User: An isoleucine on one strand of my target, a DUF6795 domain-containing protein from Oceanobacter, is ringed by side chains from a 69-residue minibinder. How do the two fit together?

Target: MLKINLKSAVLTLLVIASSIPIASYSKDQTMGFFLEKKCLFSGFSGVLVDKGSPLANVELHRKVEYRDKLYEDKVITDKDGRFTFESLWVRPIIDDIDQFAAHQYIKTHTIDSEILIWRGGKLDPKEHAEFGYKIKNSICDISNTLKTMNSNPASNGIVISICEITEKGI

Starting binder: MLSSPRAQAYFAKFREFLAENNLGQDPEAAREFKRELLAEVEASKGDPDDEDLNRLYLFVQRFLGFPDR

In silico complex, binder last:
Amino acid sequence: MLKINLKSAVLTLLVIASSIPIASYSKDQTMGFFLEKKCLFSGFSGVLVDKGSPLANVELHRKVEYRDKLYEDKVITDKDGRFTFESLWVRPIIDDIDQFAAHQYIKTHTIDSEILIWRGGKLDPKEHAEFGYKIKNSICDISNTLKTMNSNPASNGIVISICEITEKGI
Amino acid sequence: MLSSPRAQAYFAKFREFLAENNLGQDPEAAREFKRELLAEVEASKGDPDDEDLNRLYLFVQRFLGFPDR
């Protein structure tokens, strides 16, 4: 009987103690922990192809330069050549005076070469601000040349890519 | 975010420049675009648009450094 009550009291105290740091951060440090997330690279999906033929099991390497930091991840295409990049977020600790700018890159490799899929830039931290709309689907043909992609004229983004948007969203 | 109409107009010019000048890979055309934009930044000093134009200039400088600059 006493052992059960003692264990409950200890667990209750640990739960309360673990809650205190959250309350302690509600003042000035809240600005750092509750600053709006910034989207460095909006997520999108597509199919990687070569002259229309799906490229399965191919690595796509994403890089984003933001301030003095480099952020990297990668995805691998499935049997149908499909890939998905999730949106890449950061939550700054200190919101400084500098304006948001993210420089975006996606590369892939064939047996013989490295191919630039995407060179983008984003001046607005909102998700999907590269174009002013979401890309739901695209076709990225490695036989294509890089070209500027169409964006909403009011958008604060620009993208050079081999990809063509096949489906837009909200 | 660029909110200034002048800065937004120059961002649109940059998109056109990329489409018409081999994606900014022509070194002379790239230098000319950057020089023209820098002159606009300097002409706008003390103007409410100055921060947006300077920010656009820095962005264009970094963007035209692709793939390695």

Reply: That is target Ile158, which forms a nonpolar patch with Leu123, Gly120, Gly121 and Ile160. The binder covers it mainly with Phe11, Phe14 and Leu18 from helix 1, and Phe59 and Phe63 from helix 3. All structures here, and all gains, losses and ties, are computed rather than measured. Each mutant is built on and compared with the incumbent, the best design so far.

User: If you tried R55A/F59H in the binder, what outcome for binding would you anticipate?

Reply: A large predicted decline. In helix 3, Arg55 hydrogen-bonds to the target backbone at Phe100 and Leu123, while Phe59 rests against target His103, Gly121, Leu123 and Ile158. The mutant cannot be placed reliably. Alanine lacks arginine's donors and histidine is more polar than phenylalanine, so either could be responsible.

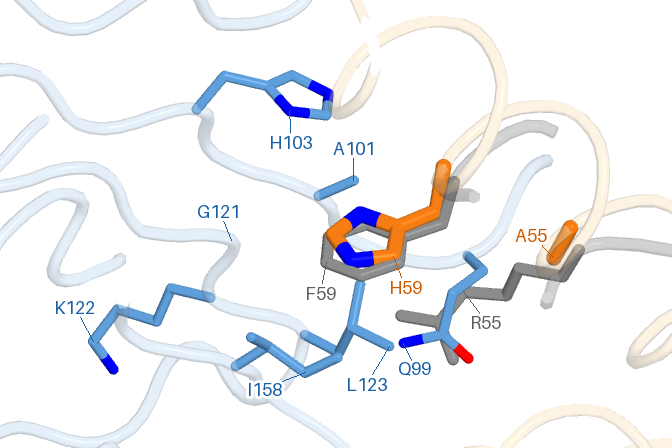
R55A/F59H near target Gln99, His103 and Leu123, with old side chains gray, new ones orange and target residues blue. Throughout, dashed lines are the polar contacts of just the one model drawn; a bond that most other predictions lack is treated as absent in the text.

User: Does L18D/F66Y show enhanced predicted affinity over the incumbent?

Reply: No, greatly diminished. Binder position 18 still touches target Ile158, but now puts a charge against hydrocarbon, probably at a cost. Binder loop residue 66 leaves target Leu116 and Arg119 for Tyr105, and binder Phe11 loses its contact with Ile158.

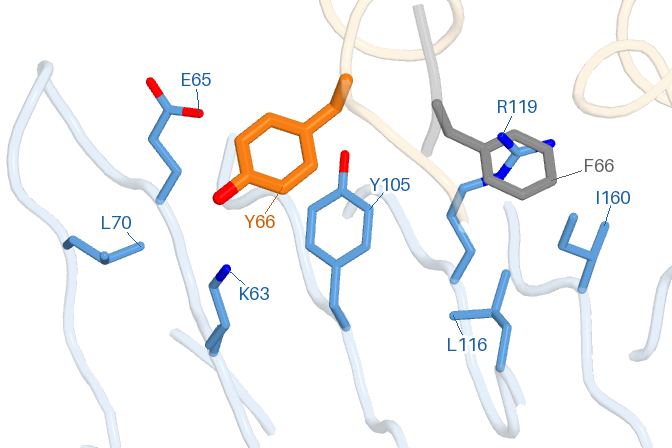
F66Y near target Tyr105, Leu116 and Arg119.

User: What's L2A/F63I likely to do to binding?

Reply: Likely diminish it sharply. Leu2, in the binder's opening loop, covers target Leu123, while Phe63 lies across target Arg119, Gly120, Gly121, Ile158 and Ile160. No dependable arrangement emerges for the mutant. Glycines leave the backbone exposed, which may suit a flat ring better than branched isoleucine, though shortening Leu2 may also matter.

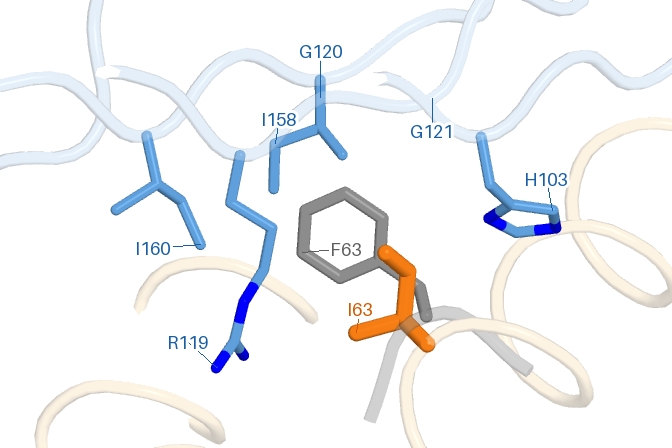
F63I near target Gly120, Gly121 and Ile160.

User: What would you anticipate from R55K/F63N?

Reply: A steep decline in predicted binding. Binder Lys55 bonds to the target backbone at Asp98 instead of Phe100 and Leu123. Binder Asn63 adds a hydrogen bond to target Arg119 but gives up the ring's packing, plausibly a poor exchange on a nonpolar surface.

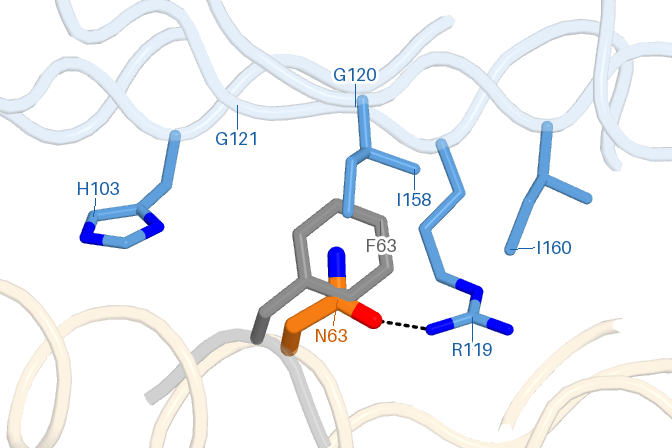
F63N near target Arg119, Ile158 and Ile160.

User: Is A19Q/F63L predicted to bind more tightly than the incumbent?

Reply: No, much more weakly. Position 19 in helix 1 only grazes target Thr148 with either side chain. Binder Leu63 stays hydrophobic but loses target Gly121, Ile160 and the bond to Arg119, and binder Arg15 sheds some hydrogen bonds. Hydrophobicity alone may not replace the ring's breadth.

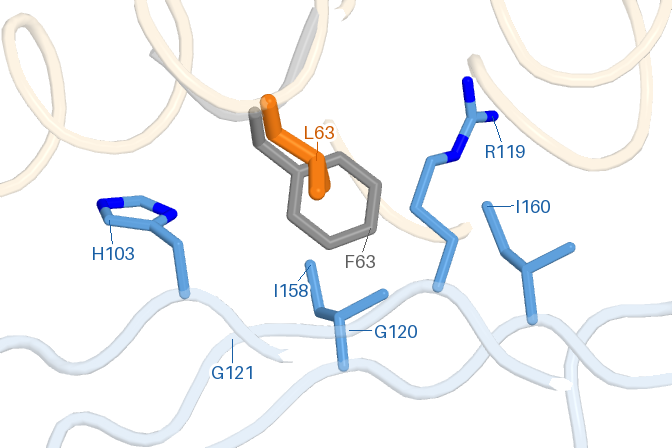
F63L near target Arg119, Gly121 and Ile160.

User: What's L2W/F66V likely to do?

Reply: Likely diminish binding. Binder Trp2 keeps target Leu123 and reaches Gln99, but its backbone bond to Asn156 disappears, as does binder Met1's to Leu123. Binder Val66 holds neither target Leu116 nor Arg119. The bulky indole may displace the binder's tip, while valine may be too short.

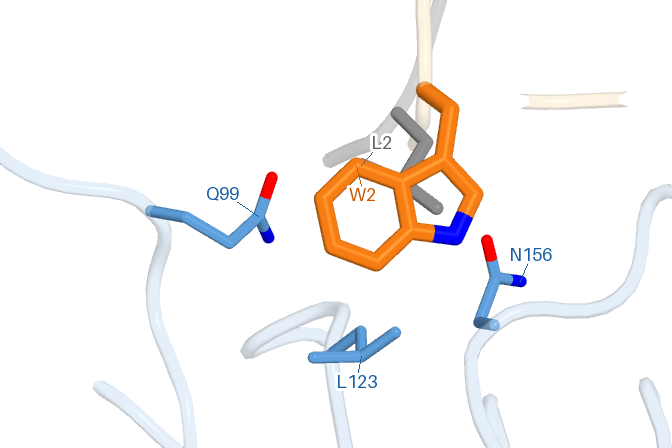
L2W near target Gln99, Leu123 and Asn156.

User: If you tried A19R/R55H, what would you expect?

Reply: A predicted improvement, so this becomes the incumbent and both substitutions carry forward. Binder His55 keeps the packing against target Gln99 and Leu123 and the bond to Phe100's backbone, losing the bond to Leu123. Binder Arg19, like alanine, merely brushes target Thr148. These contacts don't explain the gain.

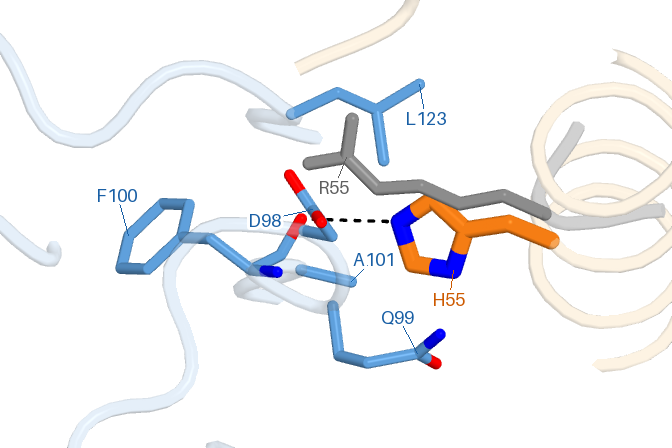
R55H near target Gln99, Phe100 and Leu123.

User: Does M1G/R15V show enhanced computed affinity?

Reply: No, comparable, so neither substitution is kept. Binder residue 1 bonds to target Leu123 through its backbone, which glycine preserves. In helix 1, Val15 forfeits arginine's hydrogen bonds to target Pro153, Ser155 and Gly157 but still leans on Ile158. Those bonds appear dispensable, perhaps because water can satisfy the same groups.

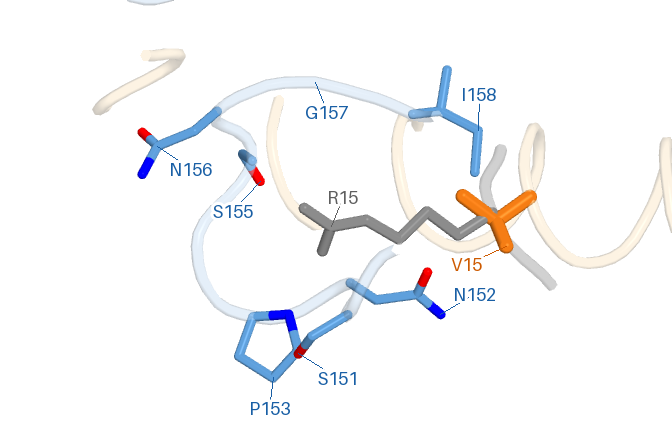
R15V near target Pro153, Ser155 and Ile158.

User: What's F14L/F59R likely to do to binding?

Reply: Likely diminish it greatly. Both binder phenylalanines touch target Ile158, and without them the bound position is uncertain. Leucine offers less surface, and arginine would bring charge into the nonpolar center. The binder's own core could suffer too.

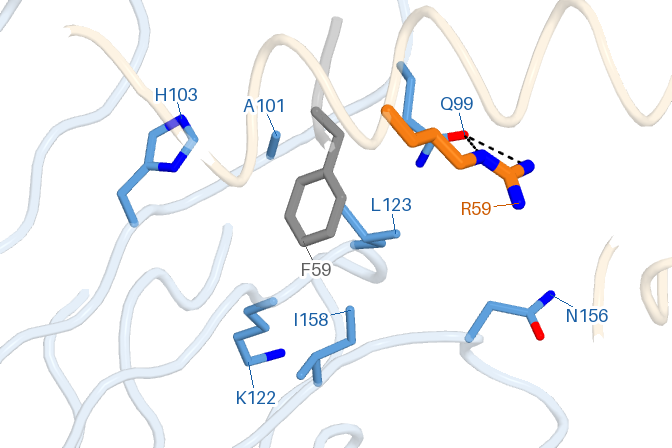
F59R near target His103, Leu123 and Ile158.

User: What outcome would you anticipate for L2N/R62F?

Reply: A large drop in predicted binding. In helix 3, Phe62 touches target Glu65 and His103 but cannot form arginine's salt bridge with Glu65. Binder Asn2 lets go of target Leu123 and Asn156, and binder Met1 loses its backbone bond. The missing charge pair and the loosened tip may both contribute.

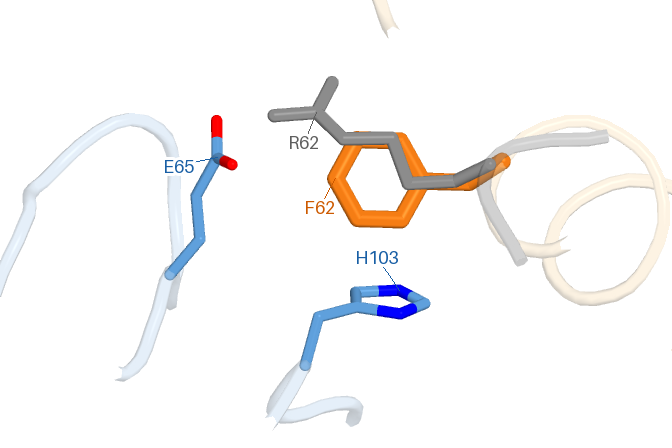
R62F near target Glu65 and His103.

User: Does L2H/H55E improve on the incumbent's predicted affinity?

Reply: No, it falls far below. Binder His2 makes no lasting contact, and Glu55 retains only target Gln99, so both positions abandon target Leu123. The bond to target Phe100 also goes, consistent with a carboxylate being unable to donate a hydrogen bond.

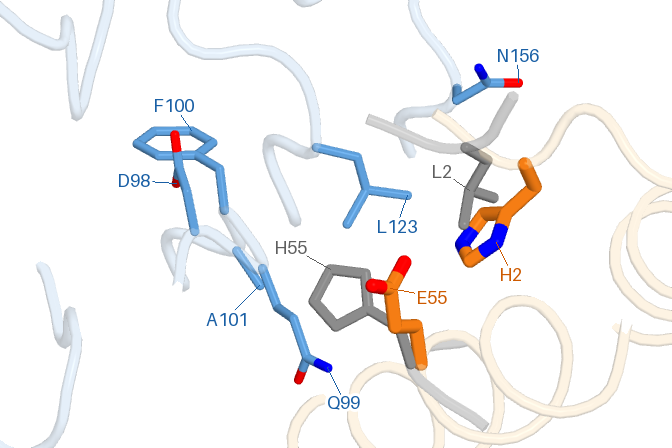
L2H/H55E near target Gln99, Phe100, Leu123 and Asn156.

User: What's the likely effect of F14K/L18M?

Reply: Much weaker predicted binding. Binder Phe14 and Leu18 sit a helical turn apart, both against target Ile158. The mutant has no trustworthy pose to inspect. Lysine may disrupt this hydrophobic face, but its effect cannot be separated from methionine's.

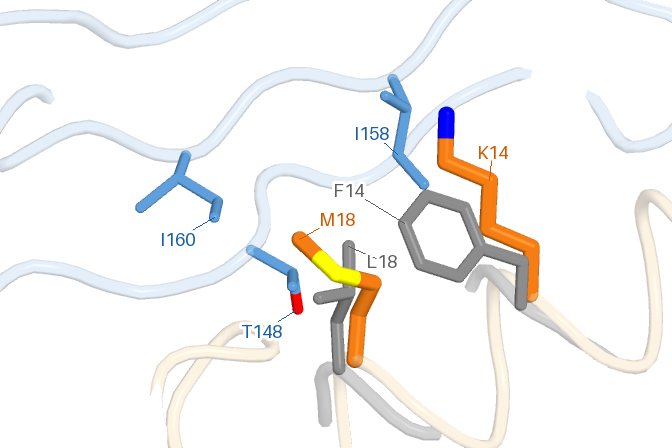
F14K/L18M laid onto the earlier design's pose, near target Thr148, Ile158 and Ile160.

User: If you tried R15N/F63Q, what would you anticipate?

Reply: A decline in modelled binding. Binder Asn15 trades its old contacts, including target Ile158, for a bond to Asn150. Binder Gln63 bonds to target His103 and Gly120's backbone in place of the ring's packing, while binder His55 loses target Phe100 and Leu123. The new polar contacts apparently fail to repay these losses.

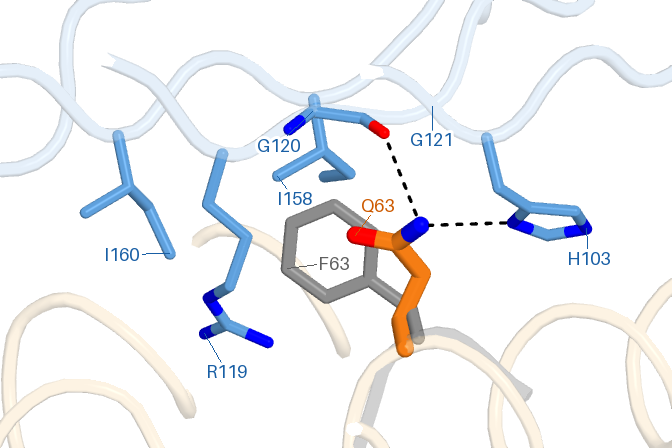
F63Q near target His103, Arg119 and Gly120.

User: Does R15V/L23H show enhanced predicted affinity over the incumbent?

Reply: Yes, enhanced, and both substitutions join the incumbent. In the loop after helix 1, His23 keeps leucine's packing against target Leu146, Lys147 and Ile160 and adds hydrogen bonds to Thr148 and Leu146's backbone. Binder Val15 drops arginine's bonds but nestles against target Asn150 and Ile158. R15V is part of an earlier tie, which hints that His23 helps, though no mutant isolates it.

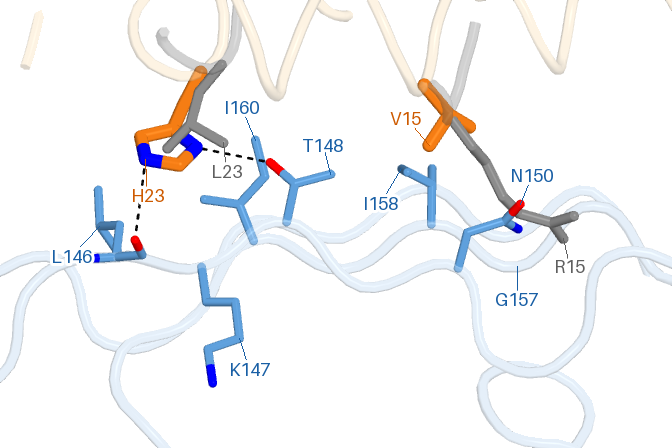
R15V/L23H near target Leu146, Thr148, Asn150 and Ile158.

User: What's M1G/F66H likely to do to binding?

Reply: Likely nothing, so the incumbent stays. Binder Gly1 preserves the backbone bond to target Leu123 while losing methionine's contact with Asp124 and Ser155. Binder Phe66 now sits against target Glu65 and Tyr105, whereas His66 finds no stable partner. Both side chains seem peripheral in this design.

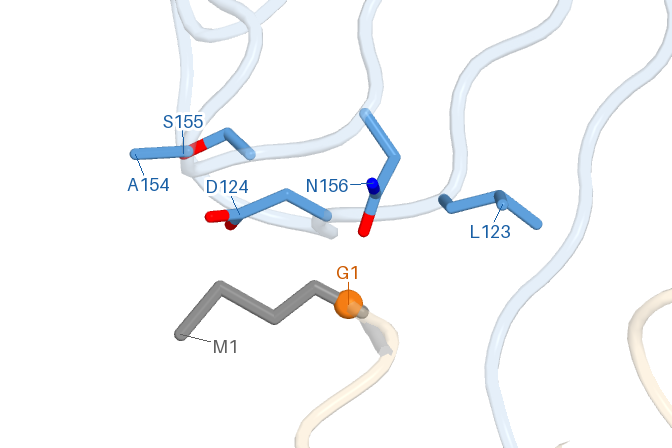
M1G near target Leu123, Asp124 and Ser155.

User: What would you expect from D68E/R69S?

Reply: Essentially no predicted change, and neither is kept. In the binder's tail, Asp68 skims target Lys107 and Arg69 rests on target Leu116. Neither replacement engages the target consistently, suggesting those contacts add little.

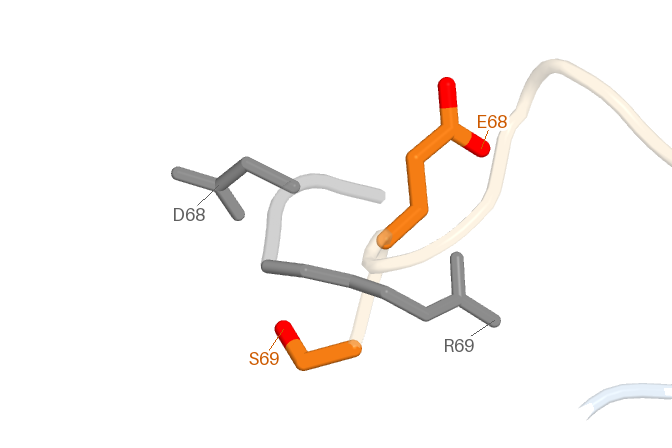
D68E/R69S with the old binder laid onto the new pose and no target residue close enough to draw.

User: Is F63Q/F66R predicted to have higher affinity than the incumbent?

Reply: No, lower. Binder Gln63 again bonds to target His103 and Gly120, and touches Ile158, but loses the ring's packing against His103, Arg119, Gly121 and Ile160. Binder Arg66 leaves target Glu65 and Tyr105. Since losing that contact is tolerated in M1G/F66H, position 63 is the likelier cause, although the added charge could matter.

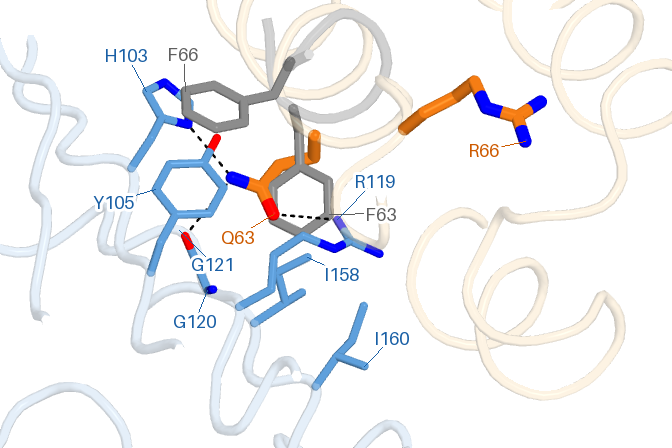
F63Q/F66R near target His103, Tyr105, Gly120 and Ile158.

User: Which design comes out best overall?

Reply: The one carrying R15V/A19R/L23H/R55H, which is predicted to bind better than the start and has a confidently modelled interface. In that model, binder Arg19 hydrogen-bonds to target Thr148's backbone, and binder Arg62 pairs with target Asp68 rather than Glu65.

Final binder: MLSSPRAQAYFAKFVEFLRENNHGQDPEAAREFKRELLAEVEASKGDPDDEDLNHLYLFVQRFLGFPDR

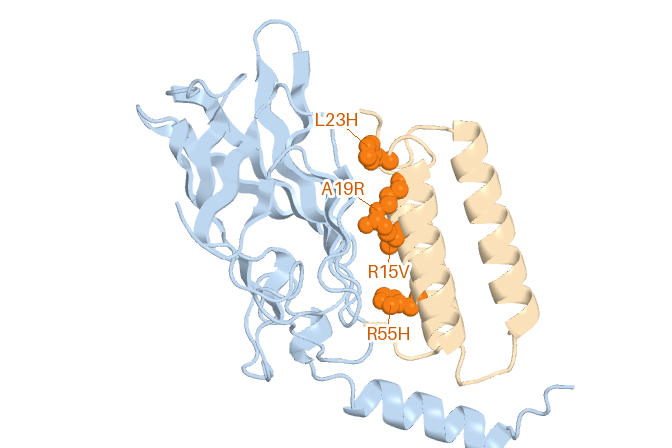
The whole final complex, with the target pale blue, the binder pale orange and the R15V/A19R/L23H/R55H side chains as orange spheres.

User: So what does this target want from a binder?

Reply: The predictions favor a hydrophobic cover over target Ile158, Ile160, Leu123 and the strand glycines. Binder Phe59 and Phe63 supply broad rings, supported by Leu2, Phe11 and Leu18. Every mutant altering Leu2, Phe14, Leu18, Phe59 or Phe63 fares worse, though paired substitutions make individual roles an inference.

Around that center, they favor side chains that both pack and make polar bonds: binder His23 by target Leu146 and Thr148, binder Arg19 by Thr148, binder His55 by target Gln99 and Phe100, and a positive residue at binder position 62 facing the target's acidic side chains. Compact valine suffices at binder position 15, while positions 1, 66, 68 and 69 tolerate some change.

The predictions disfavor charges on the binder's hydrophobic face, small or polar residues at position 2, an acid at 55, and giving up central aromatic packing for extra hydrogen bonds.